A lysine on one of the target's strands is the most distinctive residue of this site, a positive charge that both chains of the starting antibody Fv reach toward. The target is a DUF1905 domain-containing protein from the Terrabacteria group. Every structure and outcome here comes from computer prediction, with no experiment to confirm it.

Target: MHIVFDGEIIFWRGPAPWYFVTVPEVESREIKAISNVVTYGWGVIPVRVRIGDTEWKTSLFPKDDRYLVPIKADIRKAEQLEEGDEVTVELEIQE

Starting Fv: VH: QVQLQESGPGLVKPSQTLSLTCTVSAYPIDILAYWNWIRQHPGKGLEWIGYILPNGYTYYNPSLKSRVTISRDTSKNQFSLKLSSVTAADTAVYYCAREDILDPDMSWGQGTTLTVSS VL: DIQMTQSPSSLSASVGDRVTITCRASQNLQFHVAWYQQKPGKVPKPLIYSASNLESGVPSRFSGSGSGTDFTLTISSLQPEDVATYFCHQDFSIEETFGAGTKLELK

Backbone model:
């Protein structure tokens, strides 16, 4: 399953500070419906992600009926990303 | 700080199934990590065995896939390795390790030696 | 399956020497390579992440470089405490791989 969307990089300063992009509502529901959460676990979903020229593996995190894409520091350095930047995100969900 | 502790029998006879358990402290195993098994043969390098994700998915080294099962018990905060049909070639130090999804570091257990001998 | 070919398998060097260890991947990994140091009887210790970033507390004589398929760990001036086995590791693919290791000894 391949999903492409645009989103803004958000920084959370909570108990575990991190950067993420929120998957839009429609795409989030498509991911949930197709994934079927057949793994009998949390709603955490393994994915491959691409932003710009950088590709990596990570997991999507469910929050408020959407998914979050974590953007690690090495990815942000490679693509020169900061809080507030708009990015095109490509997701490939491994089934 | 996450702490990982391997436990197992130390000695296993050929053709039996090796069973190891990793007990995890300070972090729940059902969140934010890949939970790895890695082994090291005497005087040799590291071999990735596989990991289990918080959602229960498992991924294995293709060369071991037919003999390996990794499982979890979230109520005990443990994950386990079973390796079937062992031979002397499976003698190694076995490590469990936490691979953080957000932090590129691995946190390693202390390792447990497993010997396959008749 | 991604193979990591590490070379040399062993080497001897003198204190103060520049040491270079290489790792070649069977496919493009971008920068998703880490380096580990394992001293005798110890667990592996992270040195370098994402090809070139030094882990906290690692001496500045260690450096990593490369991208794509060819990666290098360099020790600019070998110290006696650097006697260890060094491993490269990839986490680009779902199925992870270590190199076979490079055993570094003093002359």
């Amino acid at each position: 399953m391949h999903i492409v969307f645009d989103g803004e990089i958000i920084f959370w300063r909570g108990p575990a500070p991190w950067y993420f992009v929120t998957v839009p509502e429609v795409e989030s529901r498509e991911i949930k419906a197709i994934s079927n959460v057949v793994t009998y676990g949390w709603g955490v979903i393994p994915v491959r992600v691409r932003i710009g020229d950088t590709e990596w593996k990570t997991s999507l995190f469910p929050k408020d009926d959407r998914y979050l894409v974590p953007i690690k520091a090495d990815i942000r350095k490679a693509e020169q990303l900061e809080e507030g930047d708009e990015v095109t995100v490509e997701l490939e969900i491994q089934e | 700080q996450v702490q990982l502790q391997e436990s197992g029998p130390g000695l296993v006879k050929p053709s039996q199934t090796l069973s190891l358990t990793c007990t995890v402290s300070a972090y729940p195993i059902d969140i934010l990590a890949y939970w790895n098994w890695i082994r090291q043969h005497p005087g040799k390098g590291l071999e990735w065995i596989g990991y289990i994700l918080p959602n229960g998915y498992t991924y294995y080294n293709p060369s071991l896939k037919s003999r390996v099962t990794i499982s979890r018990d979230t109520s005990k905060n443990q994950f386990s390795l079973k390796l079937s049909s062992v031979t002397a070639a499976d003698t190694a130090v076995y490590y469990c390790a936490r691979e953080d999804i957000l932090d590129p570091d691995m946190s390693w257990g202390q390792g447990t030696t497993l010997t396959v001998s008749s | 399956d991604i193979q990591m070919t590490q070379s040399p398998s062993s080497l001897s060097a003198s204190v103060g020497d520049r040491v270079t260890i290489t790792c070649r991947a069977s496919q493009n990994l971008q920068f998703h390579v880490a380096w580990y140091q394992q001293k005798p009887g110890k667990v592996p210790k992270p040195l370098i992440y994402s090809a070139s970033n030094l882990e906290s507390g690692v001496p500045s004589r260690f450096s990593g470089s490369g991208s794509g398929t060819d990666f290098t760990l360099t020790i600019s001036s070998l110290q006696p405490e650097d006697v260890a086995t060094y491993f490269c590791h990839q986490d680009f693919s779902i199925e992870e791989t270590f190199g076979a290791g490079t055993k570094l000894e003093l002359k």

Numbering runs sequentially along each chain, and the lysine is target Lys57. Each mutant is built on, and compared with, the baseline, meaning the best design so far.

The first mutant is heavy Ile31→Tyr/Leu102→Phe. Ile31, in CDR-H1, has no consistent contact with the target, while Leu102, in CDR-H3, rests against target Trp18 and Pro70. Predicted affinity falls sharply. The complex no longer settles into a reliable arrangement, so there are no new contacts to read. Both edits add aromatic bulk, and either could cause crowding.

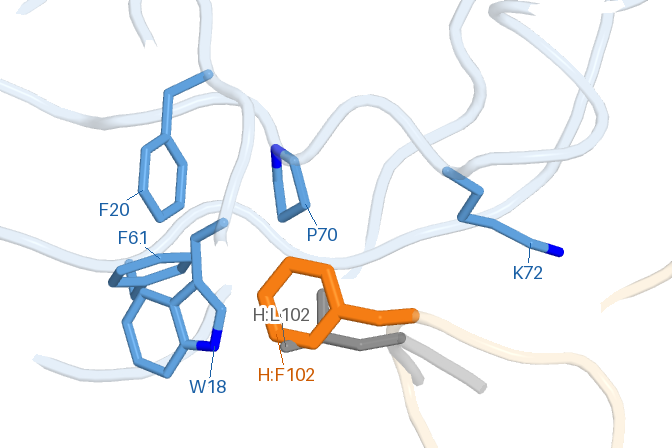
Heavy Leu102→Phe near target Trp18, Phe61 and Pro70, with the old side chain gray, the new one orange and target residues blue. These views use one predicted model apiece and draw its polar contacts as dashes; the text counts only contacts that most of the models share.

Heavy Leu32→Ile/Leu102→Phe pairs the same CDR-H3 edit with one at Leu32, which lies against target Phe61. This mutant scores far below the baseline, again with an uncertain binding mode. Phe102 is common to both losses, which suggests that a rigid ring fits beside target Trp18 less well than leucine, though it is never tested alone.

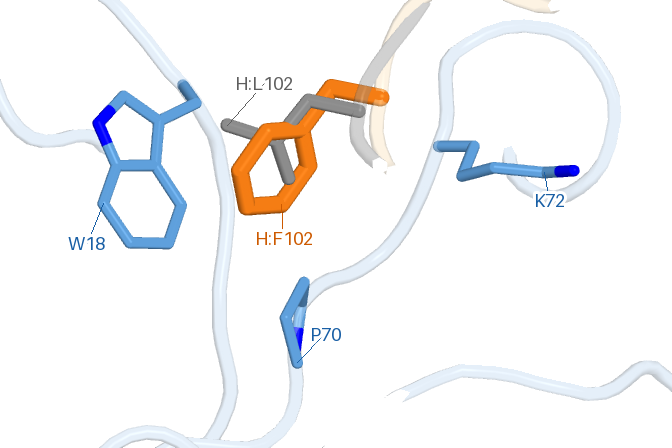
Heavy Leu102→Phe beside target Trp18, Pro70 and Lys72.

Next comes heavy Ile31→Ser/light Phe31→Trp. The heavy isoleucine has no regular target partner, but the light phenylalanine, in CDR-L1, nestles among target Thr54, Asp74, Ile75 and Ala78. Computed binding goes down a long way, and the Fv cannot be placed with confidence. Tryptophan may be too large for that niche between strand and helix, or serine may deprive CDR-H1 of internal support.

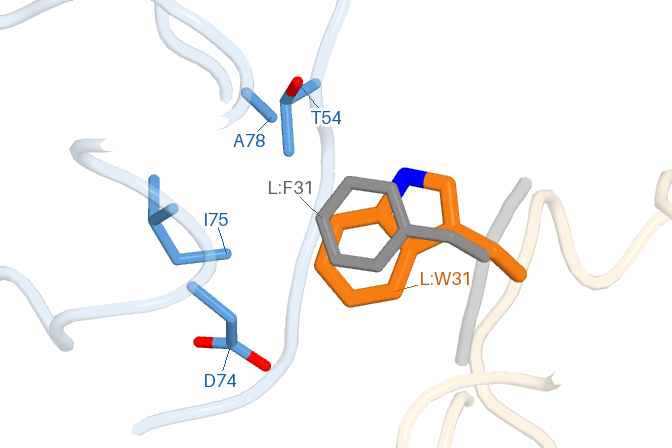
Light Phe31→Trp among target Thr54, Asp74, Ile75 and Ala78.

Heavy Tyr51→Asp/Asn55→Thr changes two hydrogen-bonding residues in CDR-H2: Tyr51 bonds to target Lys57, and Asn55 to the backbone of target Val44. The mutant is predicted to bind worse and yields no dependable model of the complex. Aspartate might seem a natural partner for lysine, but it is much shorter than tyrosine and may not reach. The branched threonine could also be responsible.

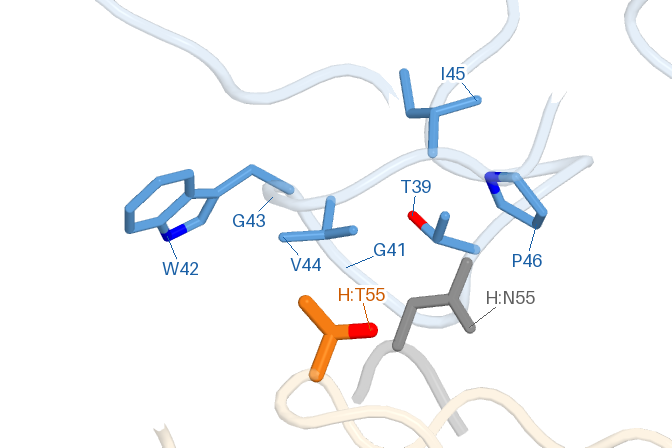
Heavy Asn55→Thr alongside target residues including Trp42, Gly43 and Val44.

In heavy Asp30→Thr/Asn55→Ser, the edits replace an aspartate that leans on target Trp42 and the asparagine bonded to the target Val44 backbone. Predicted affinity rises. Thr30 makes no lasting contact, while Ser55 keeps the backbone bond and tucks against target Gly43 and Val44. Elsewhere, heavy Tyr34 gains a hydrogen bond to target Ser59, heavy Tyr57 meets target Asn36 and bonds to its backbone, and heavy Tyr51 loses its bond to target Lys57. The shorter serine may let the loops sit closer, although the edits cannot be credited separately. Both go into the baseline.

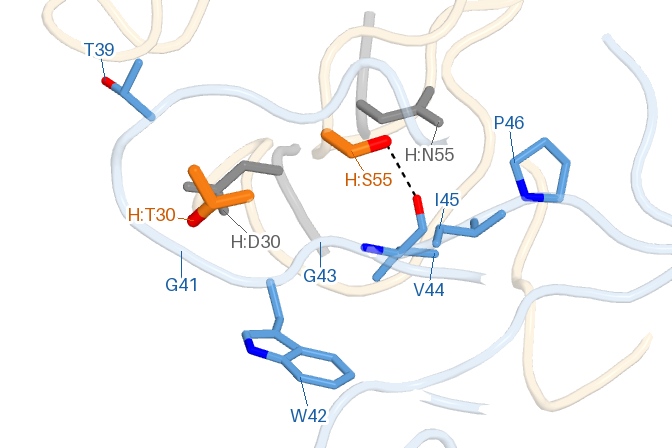
Heavy Asp30→Thr/Asn55→Ser with target residues including Trp42, Gly43 and Val44.

Heavy Tyr59→Met alters a single CDR-H2 residue, whose ring lies against target Pro46. The edit is predicted to diminish binding greatly, and the docking becomes unreliable. Aromatic rings stack well on proline, and a flexible methionine probably replaces neither that flat surface nor the support it gives neighboring residues.

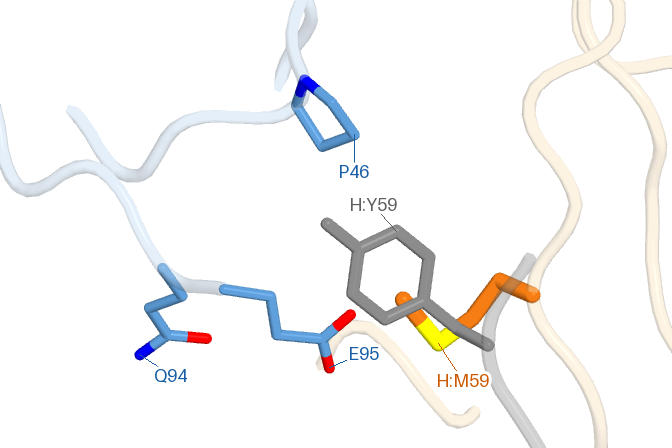
Heavy Tyr59→Met near target Pro46, Gln94 and Glu95.

Heavy Tyr59→Asn/light Glu96→Ser replaces the same tyrosine, along with a CDR-L3 glutamate that forms a salt bridge to target Lys57. It scores well below the baseline, with no trustworthy placement on the target. Losing the ring was already costly by itself, so this result cannot tell us what the salt bridge is worth.

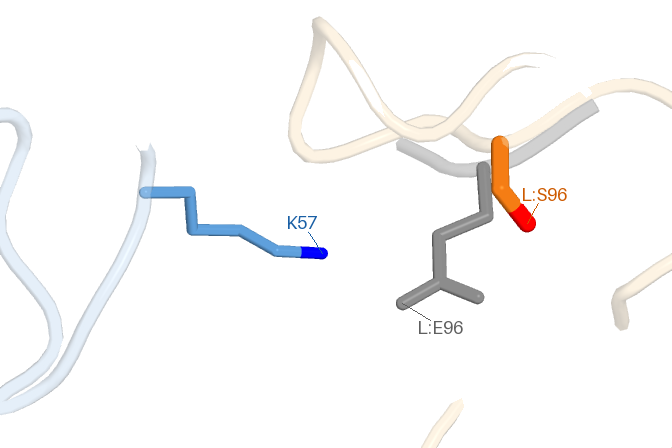
Light Glu96→Ser near target Lys57, with the mutant laid onto the earlier design's pose.

With heavy Tyr51→Trp/Pro54→Val, the starting point is a tyrosine that now only grazes target Lys57 and a proline with no persistent target contact. Computed binding goes up. Trp51 settles against target Pro46, while Val54 stays out of the interface. Heavy Leu53 picks up target Val44 and heavy Tyr59 picks up target Gln94, though heavy Tyr57 lets go of target Asn36 and Val37. The larger ring may cover the nonpolar surface better, or removing proline may relax the loop. Both edits are carried forward.

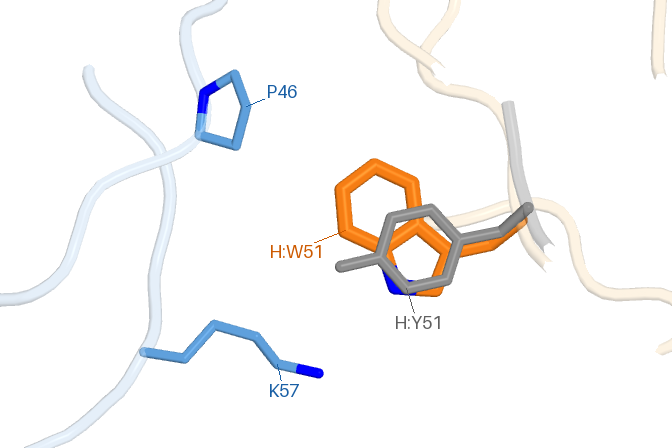
Heavy Tyr51→Trp with target Pro46 and Lys57.

The following mutant is heavy Tyr57→Phe/light Phe92→Gly. Tyr57, in CDR-H2, covers target Ile45 and Pro46. Phe92, in CDR-L3, lies along target Arg48 and Glu55 and bonds to Arg48 through its own backbone. Predicted affinity drops steeply. Phe57 now touches target Val38 and Pro46, and Gly92 keeps the backbone bond but loses the side-chain packing. Light Gln30 also loses its bond to the target Asp53 backbone, and heavy Tyr59 leaves target Gln94. Removing a whole ring looks the likelier cause, but the missing tyrosine hydroxyl may contribute.

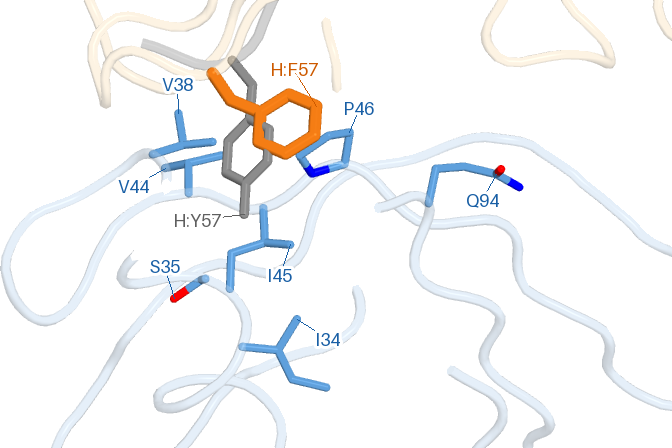
Heavy Tyr57→Phe near target residues including Val38, Ile45 and Pro46.

Heavy Ser55→Asn/light Ser93→Asp restores asparagine where serine hugs target Gly43 and Val44, and puts an acid where CDR-L3 just brushes target Arg48 and Lys57. The pair is predicted to bind much worse, and no convincing complex emerges. Nearby positive charges do not guarantee a place for aspartate, which is costly to bury without good geometry. Asparagine may also fit poorly in the edited CDR-H2.

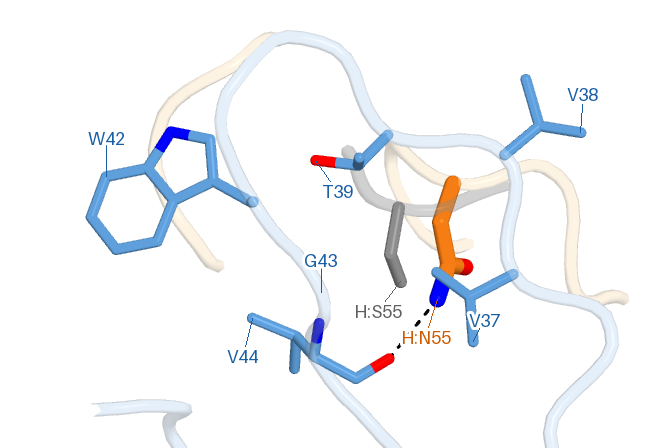
Heavy Ser55→Asn near target residues including Thr39, Gly43 and Val44.

Heavy Tyr57→Lys/light Phe92→Trp revisits the rings that contact target Ile45 and Pro46 on the heavy side and target Arg48 and Glu55 on the light side. Computed binding falls far below the baseline's, and the orientation of the Fv is uncertain. Lysine would bring charge to a nonpolar patch, and tryptophan may overfill the space phenylalanine occupies.

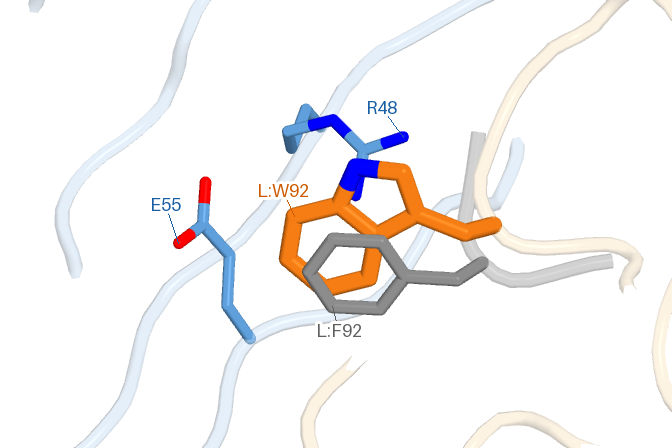
Light Phe92→Trp beside target Arg48 and Glu55.

In heavy Ser55→Asn/Ile101→Gly, the serine bonded to the target Val44 backbone changes together with a CDR-H3 isoleucine that contacts target Ser59 and Phe61. A large loss of affinity is predicted, again without a well-defined complex. Glycine removes nonpolar surface and loosens the loop, which could be enough. Asn55 has now appeared in two poor mutants, but the starting design accommodates it, so the case against it is weak.

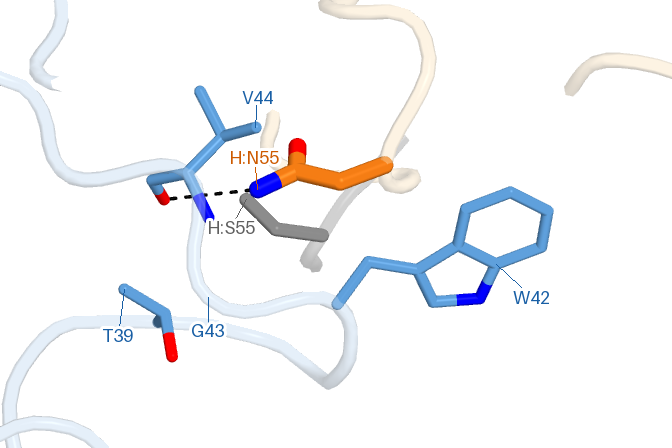
Heavy Ser55→Asn with target Thr39, Trp42, Gly43 and Val44.

Heavy Glu99→Gln keeps the shape but removes the charge of a CDR-H3 residue that forms a salt bridge with target Lys57. It scores far below the baseline. Gln99 holds no steady contact, and heavy Leu53, Ser55 and Tyr59 lose packing against target Val44, Gly43 and Gln94, respectively. New contacts from heavy Arg72 to target Tyr40 and from the light Ser93 backbone to target Lys57 do not compensate. With just one edit involved, this is good evidence that the negative charge matters.

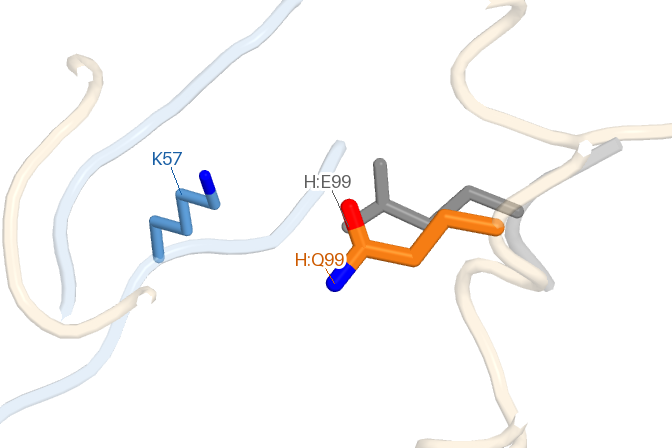
Heavy Glu99→Gln next to target Lys57.

Light Ile94→Phe enlarges a CDR-L3 residue that touches target Lys57 and Gln94. The edit is predicted to boost binding. The ring keeps both partners and also reaches target Pro46, Val47 and Arg48. The light Ser93 backbone gains a hydrogen bond to target Lys57, while heavy Tyr59 gives up target Gln94. Phenylalanine appears to fill space across the strands that isoleucine leaves open, and it joins the baseline.

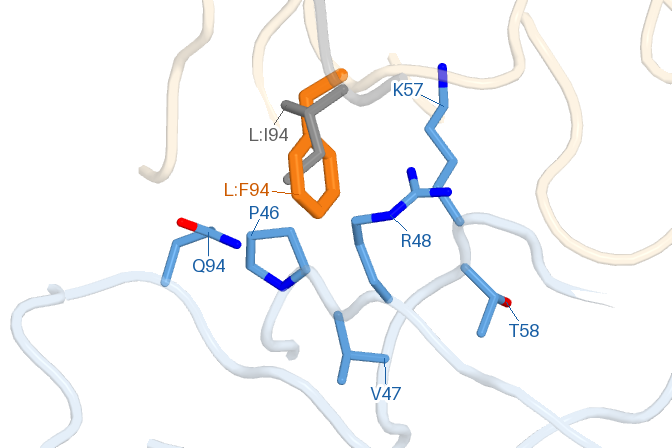
Light Ile94→Phe among target residues including Pro46, Val47, Arg48, Lys57 and Gln94.

Now take heavy Tyr34→His/light Ser50→Lys. Tyr34, in CDR-H1, flanks target Lys57 and hydrogen-bonds to target Ser59 and the Thr58 backbone. Ser50, in CDR-L2, bonds to target Asp74. Predicted affinity falls. His34 only skims target Lys57 and Ser59, and the heavy Glu99 salt bridge disappears, although heavy Tyr59 regains target Pro46. Lys50 forms a salt bridge with target Asp74 but also sits close to target Lys72. That repulsion and the weakened network around target Lys57 probably outweigh the new ion pair.

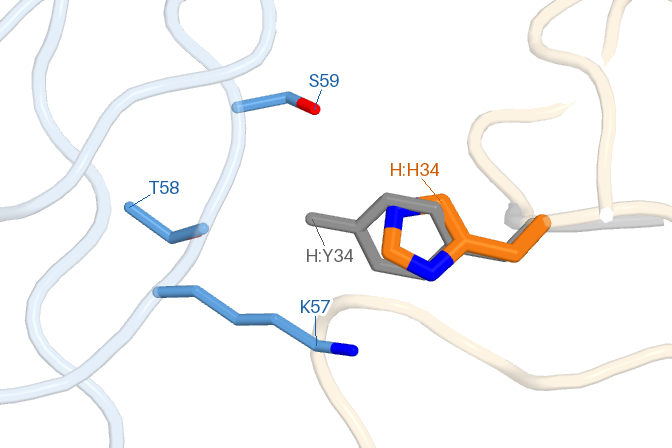
Heavy Tyr34→His near target Lys57, Thr58 and Ser59.

Heavy Leu53→Phe/Tyr59→Thr edits a leucine lying on target Val44 and Pro46 and a tyrosine that now makes only glancing contact with target Pro46 and Gln94. Computed binding goes down markedly. Phe53 keeps the leucine's partners, but Thr59 has no stable contact. Heavy Tyr34 and Ser55 lose their bonds to target Ser59 and Val44, and heavy Tyr57 slips off target Ile45. Every replacement tried for Tyr59 accompanies a large loss, so it may brace the loop, though Phe53 could also be displacing its neighbors.

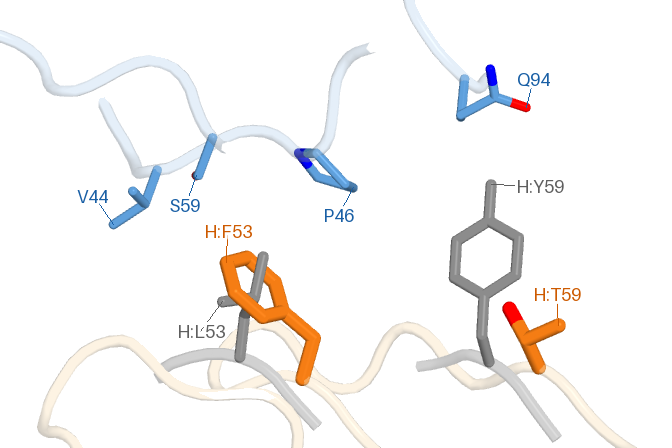
Heavy Leu53→Phe/Tyr59→Thr with target Val44, Pro46, Ser59 and Gln94.

Light Phe92→Leu/Glu96→Asn changes the ring against target Arg48 and Glu55 and the light chain's salt bridge to target Lys57. This mutant scores below the baseline. Leu92 retains only target Glu55, and Asn96 offers the lysine a neutral hydrogen bond. Heavy Tyr34 stops packing against that lysine, and light Gln30 loses its bond to the target Asp53 backbone. Each replacement seems to do only part of the original's job.

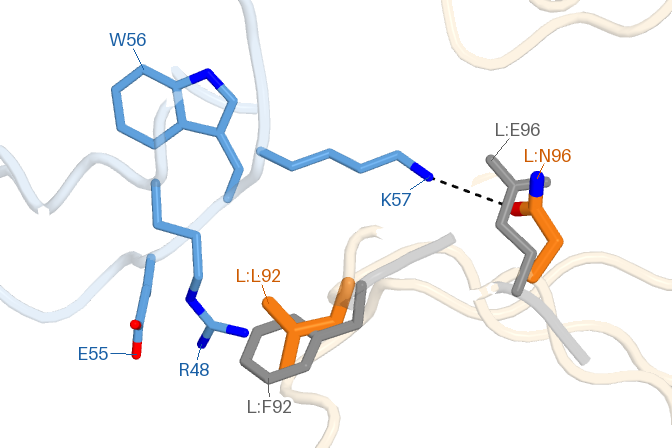
Light Phe92→Leu/Glu96→Asn with target Arg48, Glu55, Trp56 and Lys57.

Heavy Tyr57→Gly/light Phe94→Leu replaces a tyrosine that covers target Ile45 and Pro46 and once more bonds to the Asn36 backbone, plus the phenylalanine spanning the target strands. It is predicted to bind worse. Gly57 makes no sustained contact, Leu94 reaches only target Lys57, and the light Ser93 backbone bond is lost, while heavy Tyr59 moves against target Pro46. Leucine's short reach resembles that of the original isoleucine, supporting the idea that position 94 benefits from a ring, though the lost tyrosine may matter too.

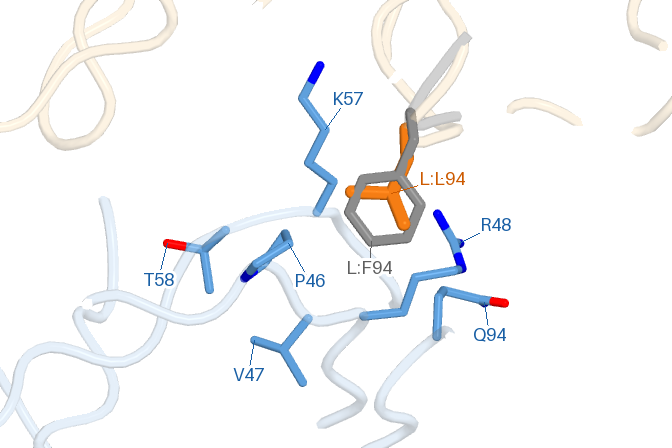
Light Phe94→Leu near target residues including Pro46, Arg48, Lys57 and Gln94.

The best design overall carries heavy Asp30→Thr/Tyr51→Trp/Pro54→Val/Asn55→Ser and light Ile94→Phe. It is predicted to bind far better than the starting Fv, with a confidently modelled interface.

Final Fv: VH: QVQLQESGPGLVKPSQTLSLTCTVSAYPITILAYWNWIRQHPGKGLEWIGWILVSGYTYYNPSLKSRVTISRDTSKNQFSLKLSSVTAADTAVYYCAREDILDPDMSWGQGTTLTVSS VL: DIQMTQSPSSLSASVGDRVTITCRASQNLQFHVAWYQQKPGKVPKPLIYSASNLESGVPSRFSGSGSGTDFTLTISSLQPEDVATYFCHQDFSFEETFGAGTKLELK

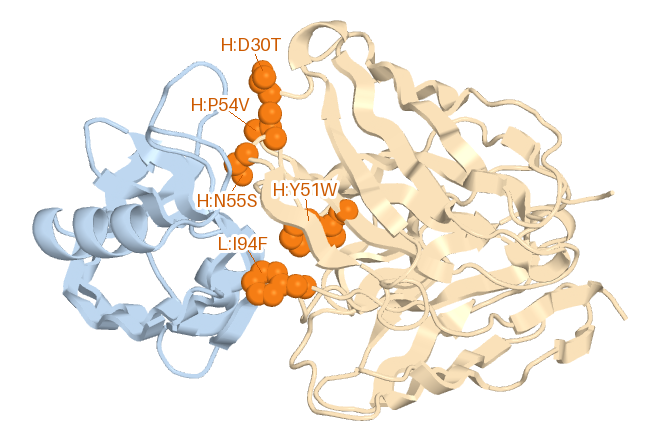
The whole final complex, with the target pale blue, the binder pale orange and side chains that differ from the start shown as orange spheres.

The predictions favor a binder that surrounds target Lys57 with acids at heavy 99 and light 96, a hydrogen-bonding tyrosine at heavy 34, and the CDR-L3 backbone. They favor phenylalanine at light 94 to span the adjoining strands, and keeping it at light 92 against target Arg48 and Glu55 and at light 31 against the helix. The target's Val44 to Pro46 stretch suits leucine at heavy 53, a small hydrogen-bonding residue at heavy 55 and tyrosines at heavy 57 and 59. Trp51 arrives with a gain but is not a clear contact in the final model. The aliphatic residues at heavy 32, 101 and 102 are best retained for the surface formed by target Phe61, Trp18 and Pro70.

The best-supported things to avoid are neutralizing heavy Glu99 and replacing heavy Tyr59, each of which is costly as a single edit. Paired edits argue more tentatively against extra bulk at heavy 102, light 31 or light 92, glycine in place of a contacting side chain, and added positive charge near target Lys72.